User: The target is dynein light chain from Wallemia mellicola.

Target sequence: MTGNSADDKPKIPKAVIKNVDMSQELQQSAIDITSNALEKYTVEKDIASFIKKEFDRVHGATWHVVVGKSFGSFVTHETNHFIYFYMGTSMAFLIFKSG

Starting binder: SDEIELKRLLGDEDNLPVLVDDDGRVSEAYVKEGEYKGKFYIVTAAVDEKTGKIYKVILIEIDKNGKSKASEVKLDKPLTLEEAKEKVKKVIKQ

In silico complex, binder last:
Amino acid sequence: MTGNSADDKPKIPKAVIKNVDMSQELQQSAIDITSNALEKYTVEKDIASFIKKEFDRVHGATWHVVVGKSFGSFVTHETNHFIYFYMGTSMAFLIFKSG
Amino acid sequence: SDEIELKRLLGDEDNLPVLVDDDGRVSEAYVKEGEYKGKFYIVTAAVDEKTGKIYKVILIEIDKNGKSKASEVKLDKPLTLEEAKEKVKKVIKQ
């Protein structure tokens, strides 16, 4: 998704990246996988599980995924293993690798 | 003496965030943020649905340059939320 014209992924909210500690490739993967999850599921547990499984499959090593309503704000910068972002105005995602 | 405040980052009292941890376990979690000595912290505290106690705590430290490090806070036993918060504050201050 690149703009506000019609696209092939309707109803997917635009990503708003708040904090990123990931390479650009990994950041784009997080957005793409999350967009796919949102096309398929509405329940947060299903969304989070889909993202977790896809991240482990595509990127190896084990990941944590948190999905919830946004409250508060936080802004940081890059390394390789952390992203916090919004899809739309109300749903926030935290994807990170520990260890 | 110590002035670490762990504030809610995600969710609200009626809608806790969903966490899928590194082992694939799905649980509700408290997700808090804090600041101490110029560093930012995010805490995920996973809730055991059967007991209501915290069974896993991950602390994410984010330095002034935006670099992050996530580590598990070792728990000897399941904790209440307040016990988990106090343990996290001690780890932050070390």

Every structure and binding effect discussed here is a computational prediction rather than a measurement.

What happens with D21->V in the binder's first strand, where the aspartate only grazes the target's K52, W63 and H64?

Reply: This variant is expected to be a weaker binder than the starting sequence, and it has no reliable docked structure. Losing a negative charge near the target's K52 may matter, though such faint contacts leave the cause uncertain.

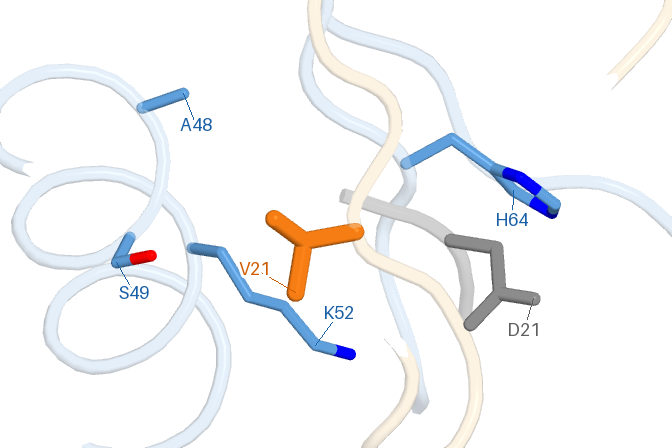
D21->V overlaid on the parent's pose near target A48, S49, K52 and H64, with the old side chain gray, the new one orange and target residues blue. The close-ups each come from a single predicted structure, whose polar contacts are dashed; only those that persist from model to model count as bonds in the text.

User: What about P17->A/E33->T/Y55->W/S68->A? P17 skims the target's V66, V67 and G68, and E33 its S73 and F74. Y55 makes no lasting contact, and S68 rests against target F82.

Reply: The combination is expected to be a stronger binder and becomes the parent sequence. A68 keeps F82 and now meets the target's D21, including through a backbone hydrogen bond. A17 remains a light contact, T33 and W55 have no stable partner, and binder T44 loses target F96. Alanine may suit the nonpolar F82, and removing proline may help the first strand, but no change can be credited individually.

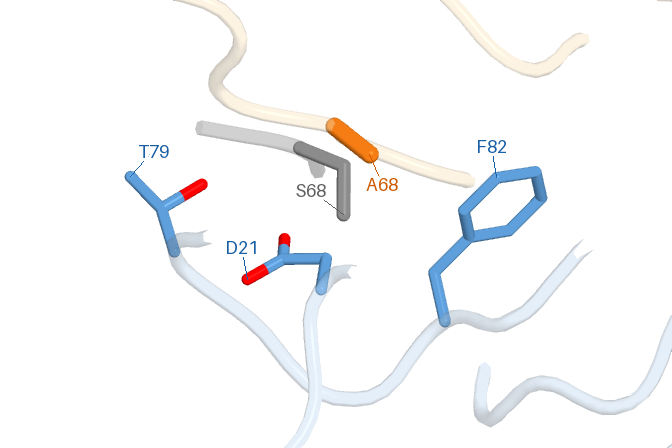
S68->A beside target D21, T79 and F82.

User: How does A17->N/V18->E/D22->S/G66->N fare? A17 brushes target V66 to G68. V18 lies against E44 and K45 and pairs its backbone with V67. D22 has a backbone hydrogen bond to K52 and touches H64, while G66 just reaches T76, H77 and T79.

Reply: It is expected to be a much weaker binder, with no dependable placement on the target. Putting a negative charge at binder position 18, beside target E44, is one plausible cause among these changes.

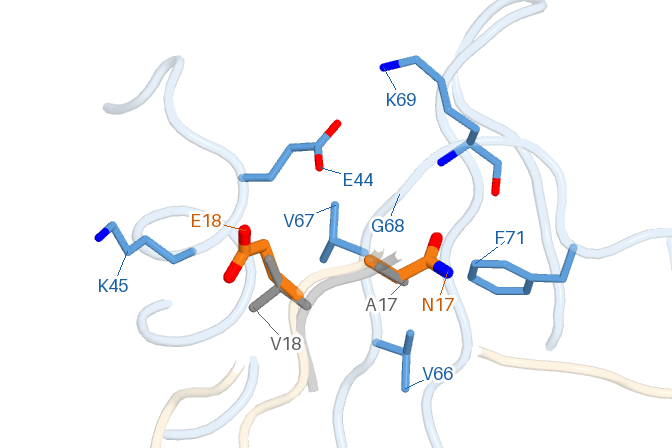
V18->E and A17->N near target E44, K45, V66 to K69 and F71.

User: And A17->V/G66->Q, at those two lightly touching positions?

Reply: A weaker binder is expected. V17 sits against target V66 and G68, Q66 against T76 and H77, and binder D22 gains a backbone hydrogen bond to H64. However, binder A70 loses its backbone pairing with target G99, so the added bulk may shift the binder.

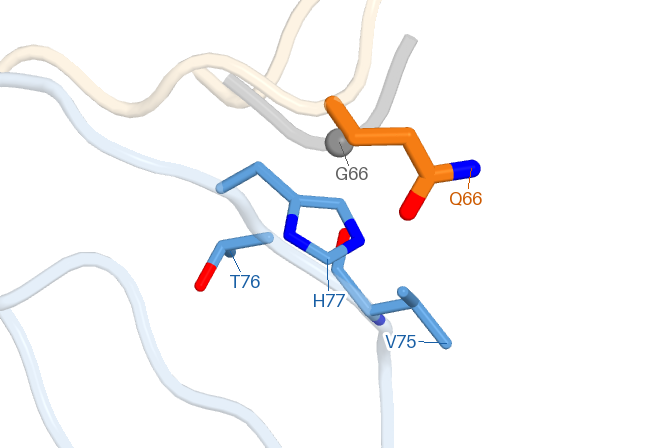
G66->Q next to target V75, T76 and H77.

User: What does L19->K do? The leucine leans on target V66.

Reply: The lysine variant is expected to be a weaker binder. K19 still touches V66 and adds H64, but a charged side chain probably suits this largely nonpolar strand surface less well than leucine.

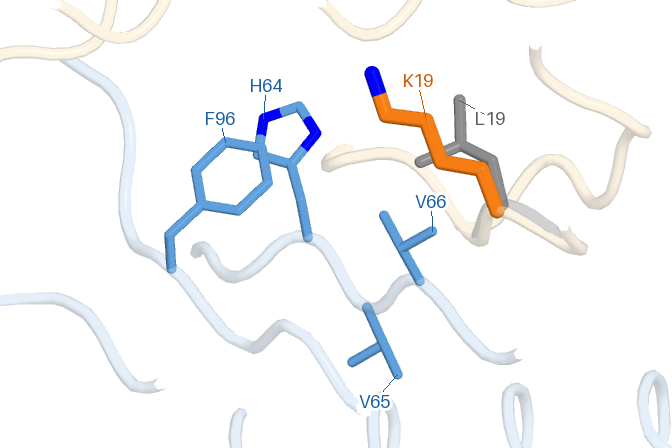
L19->K among target H64, V65, V66 and F96.

User: Consider V18->N/V20->Y/V31->M/K67->T. V18 touches target E44, K45 and V67, while V20 fits against A48 and K52 and pairs its backbone with V65. V31 grazes V66, and K67 lies against T79.

Reply: This is expected to be a far weaker binder, and no convincing complex emerges. Valines favor strand geometry, and both of these also face a target helix. Asparagine may weaken the strand and tyrosine may crowd the helix, although the changes are not separated.

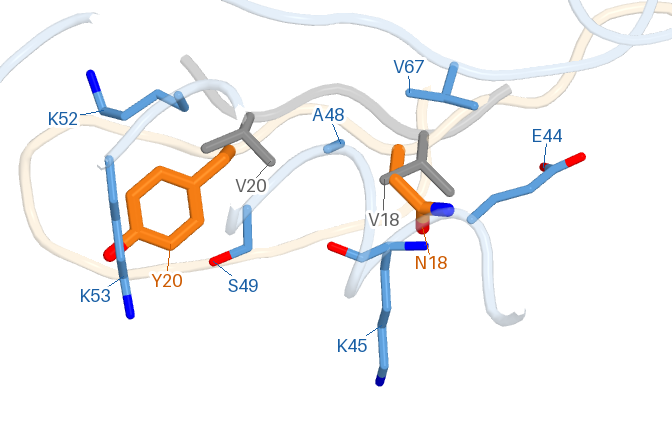
V20->Y and V18->N facing target E44, K45, A48, K52 and V67.

User: What about I42->M/I58->T? I42 contacts target F74, F82 and L94, and I58 contacts H64 and F96.

Reply: Here a much weaker binder is expected, without a trustworthy bound arrangement. Threonine brings less nonpolar surface to F96, and methionine is more flexible than isoleucine. Either could loosen the fit against this aromatic patch.

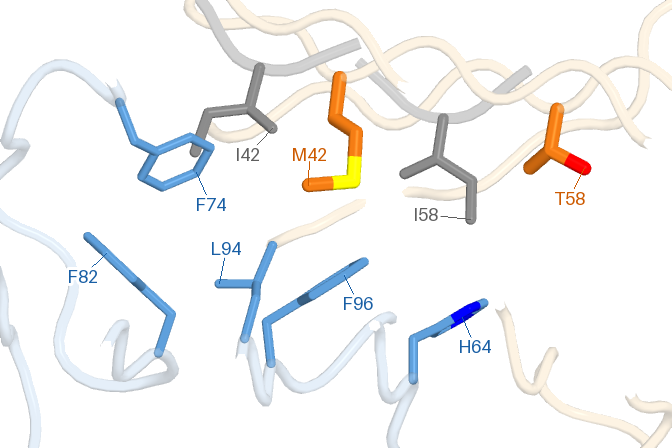
I42->M and I58->T with target H64, F74, F82, L94 and F96.

User: How about N15->Y/D22->H? N15 has no regular partner, and D22 sits in a loop by target K52 and H64.

Reply: The pair is expected to make a weaker binder. Y15 reaches target F71, and H22 keeps the old contacts while adding T62. These gains do not explain the result, but losing the negative charge near K52 might contribute.

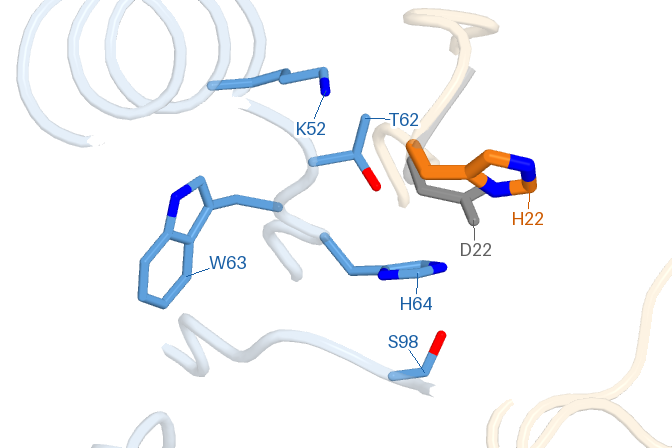
D22->H near target K52, T62, W63 and H64.

User: What if the only change is A17->Y, where alanine skims target V66, V67 and G68?

Reply: That is expected to be a weaker binder. Y17 spreads across target V66 to K69 and F71, hydrogen bonding to the backbone of K69 and S70. Meanwhile, binder I42 and I60 lose F82, and I62 loses F74. The large ring seems to gain local contacts at the expense of hydrophobic packing elsewhere.

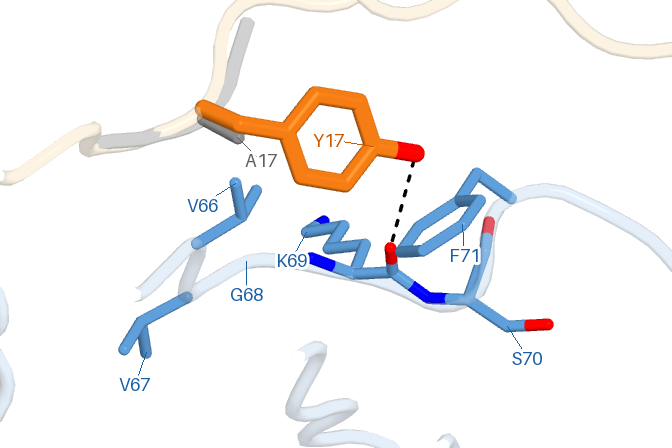
A17->Y along target V66 to F71.

User: And L19->V/N65->S? L19 rests on target V66, and N65, in a loop, has a faint contact with H77.

Reply: The variant is expected to be a far weaker binder, and its position on the target is unresolved. Valine may be too short to cover V66 as leucine does, though the loop change could also contribute.

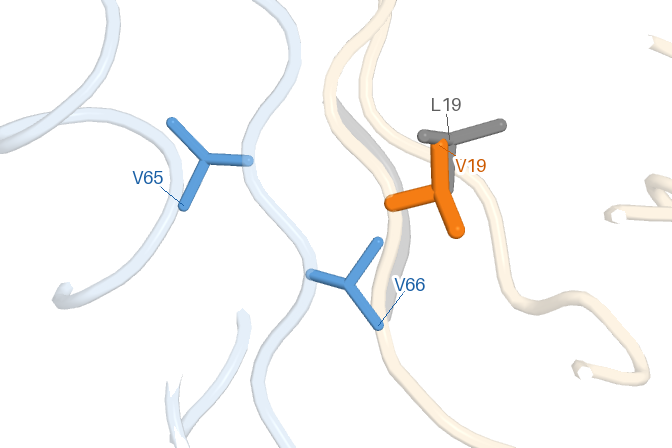
L19->V beside target V65 and V66.

User: What comes of A17->V/V18->I? A17 lightly meets the target strand, and V18 pairs with its V67 while touching E44 and K45.

Reply: A much weaker binder is expected. I18 preserves the valine's contacts, and V17 engages target V66, G68 and F71, while binder A68 trades F82 for T79. Extra bulk along the paired strand may displace the binder, but these modest shifts hardly explain so large a predicted loss.

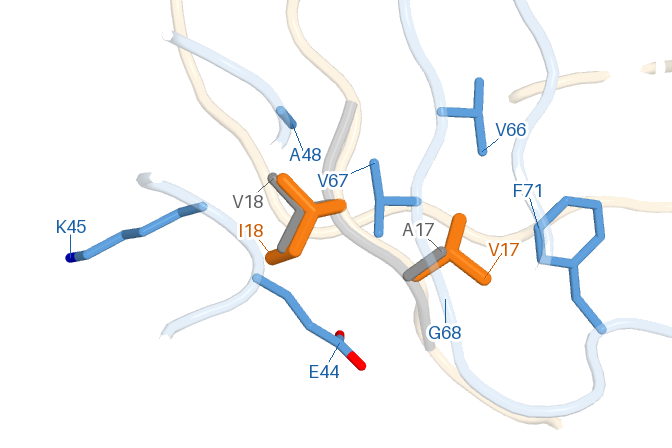
V18->I and A17->V near target E44, K45, V66 to G68 and F71.

User: How does A17->D/V18->A/I60->F/I62->T do? A17 and V18 lie along the target strand around V67. I60 contacts target F82 and F96, and I62 contacts F74, T76 and F82.

Reply: It is expected to be a far weaker binder, with no credible docking. The changes disturb both the paired strand and the isoleucines covering the target's phenylalanines, so the damage could come from either region.

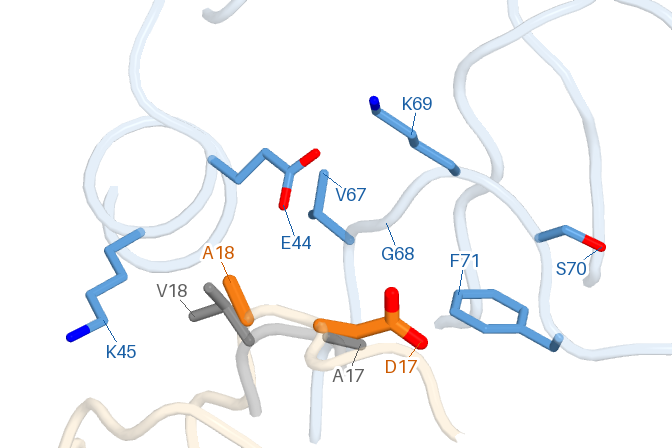
V18->A and A17->D near target E44, K45 and V67 to F71.

User: What about A17->M/V18->I, again replacing the alanine by target G68 and the valine paired with V67?

Reply: This is expected to be a weaker binder than the parent sequence. M17 lies along target V66, V67 and G68, and I18 keeps the existing contacts. The predicted loss is milder than with A17->V/V18->I, suggesting that alongside I18, flexible methionine fits more easily than branched valine.

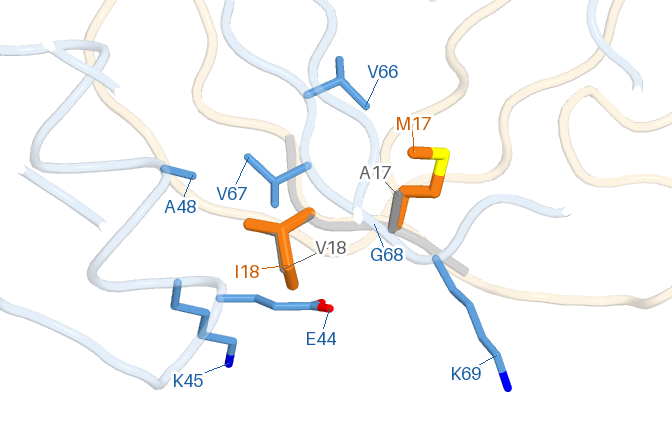
V18->I and A17->M with target E44, K45, A48 and V66 to K69.

User: Take L19->F/V20->R/D21->S/D22->T. L19 touches target V66, V20 meets A48, K52 and V65, and both aspartates lie near K52 and H64.

Reply: These changes are expected to give a much weaker binder, for which no reliable complex is found. Removing two negative charges and adding a positive one near target K52 is probably unfavorable, and the larger side chains may also hinder strand pairing.

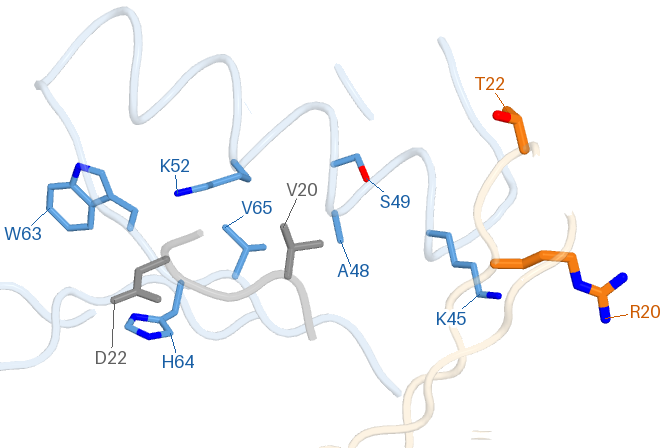
D22->T and V20->R overlaid on the parent's pose near target K45, A48, K52, H64 and V65.

User: What does A17->S do alone, given alanine's light contact with target V66 to G68?

Reply: Serine is expected to make a weaker binder. It grazes the same residues, so the contacts offer no explanation. Possibly its hydroxyl finds no partner against this nonpolar stretch.

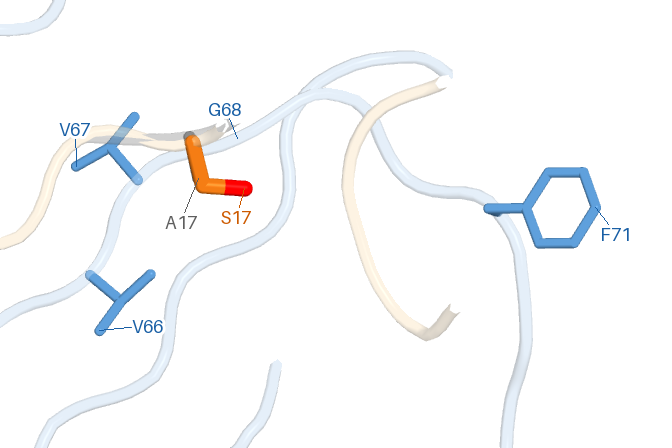
A17->S near target V66, V67, G68 and F71.

User: And I42->L, where isoleucine sits against target F74, F82 and L94?

Reply: This variant is expected to be a stronger binder, and it becomes the parent sequence. L42 keeps F74 and L94 but gives up F82. Leucine is just as large and branches farther from the backbone, so a better shape match is the likely reason.

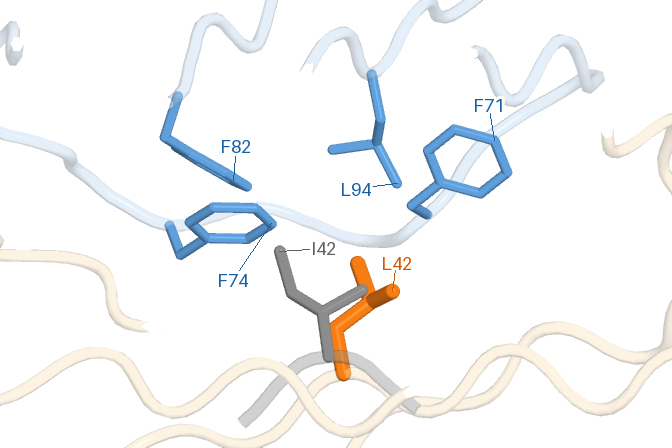
I42->L among target F71, F74, F82 and L94.

User: What happens with V20->R/K56->S? V20 fits against target A48 and K52 and pairs with V65, while K56 has no persistent target contact.

Reply: A far weaker binder is expected, with no well-defined binding mode. Arginine is the likelier culprit, since it puts a long, positive side chain beside target K52, but K56->S cannot be excluded.

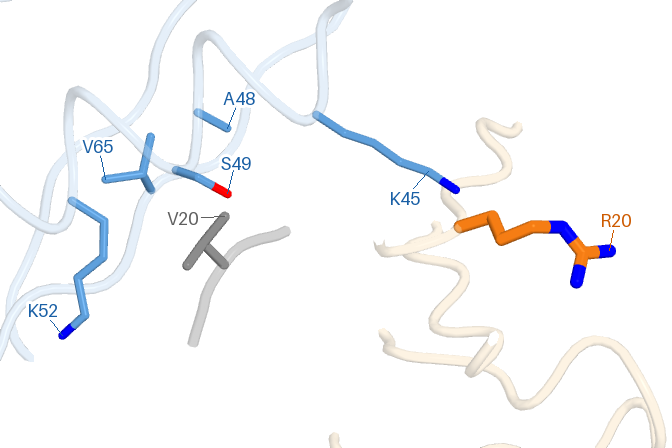
V20->R overlaid on the parent's pose by target K45, A48, S49, K52 and V65.

User: How about D12->S/T44->I? D12 is in a loop with no lasting target contact, and T44, in the third strand, just brushes target V66.

Reply: The pair is expected to be a stronger binder and is carried forward. S12 has no stable partner either, while I44 now presses against target F96. Replacing a hydroxyl with nonpolar bulk beside that ring plausibly helps, although neither change is tested alone.

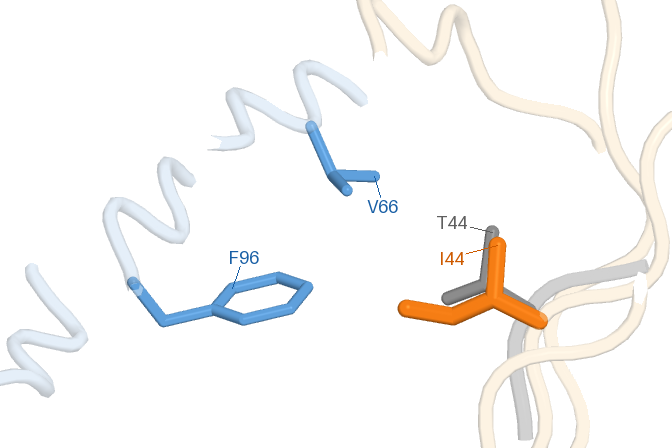
T44->I beside target V66 and F96.

User: Which design is best overall?

Reply: That last variant, which carries D12->S/P17->A/E33->T/I42->L/T44->I/Y55->W/S68->A. It is expected to be a much stronger binder than the starting sequence, and its interface is predicted with confidence.

Final sequence: SDEIELKRLLGSEDNLAVLVDDDGRVSEAYVKTGEYKGKFYLVIAAVDEKTGKIWKVILIEIDKNGKAKASEVKLDKPLTLEEAKEKVKKVIKQ

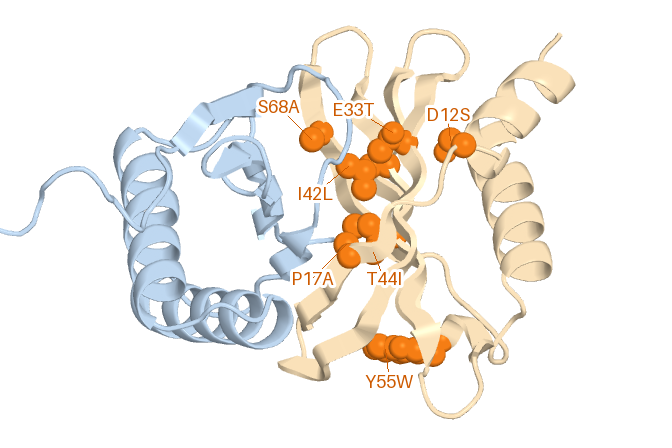
The final complex, with the target pale blue, the binder pale orange and side chains that differ from the start as orange spheres.

User: What does this target want from a binder?

Reply: The predictions favor a strand that pairs with the target's own. Binder V18 and V20 make backbone hydrogen bonds to target V67 and V65, while their compact side chains meet the helix at E44, K45, A48 and K52. Every variant replacing either valine fares worse, though always with other changes present. Alanine is favored over serine or tyrosine at position 17, and leucine over lysine at 19. Keeping binder D21 and D22 near target K52 also looks preferable.

The predictions also favor aliphatic side chains over the target's aromatic patch. In the final model, binder L42 meets F71, F74 and L94, while I44, I58 and I60 gather around F96. I62 covers F74, and I60 and A68 cover F82. Backbone pairing of binder G66 with target H77, and of A70 with G99, secures the edge.

The changes to avoid, by these predictions, are bulky or polar substitutions along the paired strand, added positive charge near target K52, and polar replacements for the isoleucines on the aromatic patch. Extra contacts are a poor guide, since a larger side chain can gain neighbors while the binder loses packing elsewhere.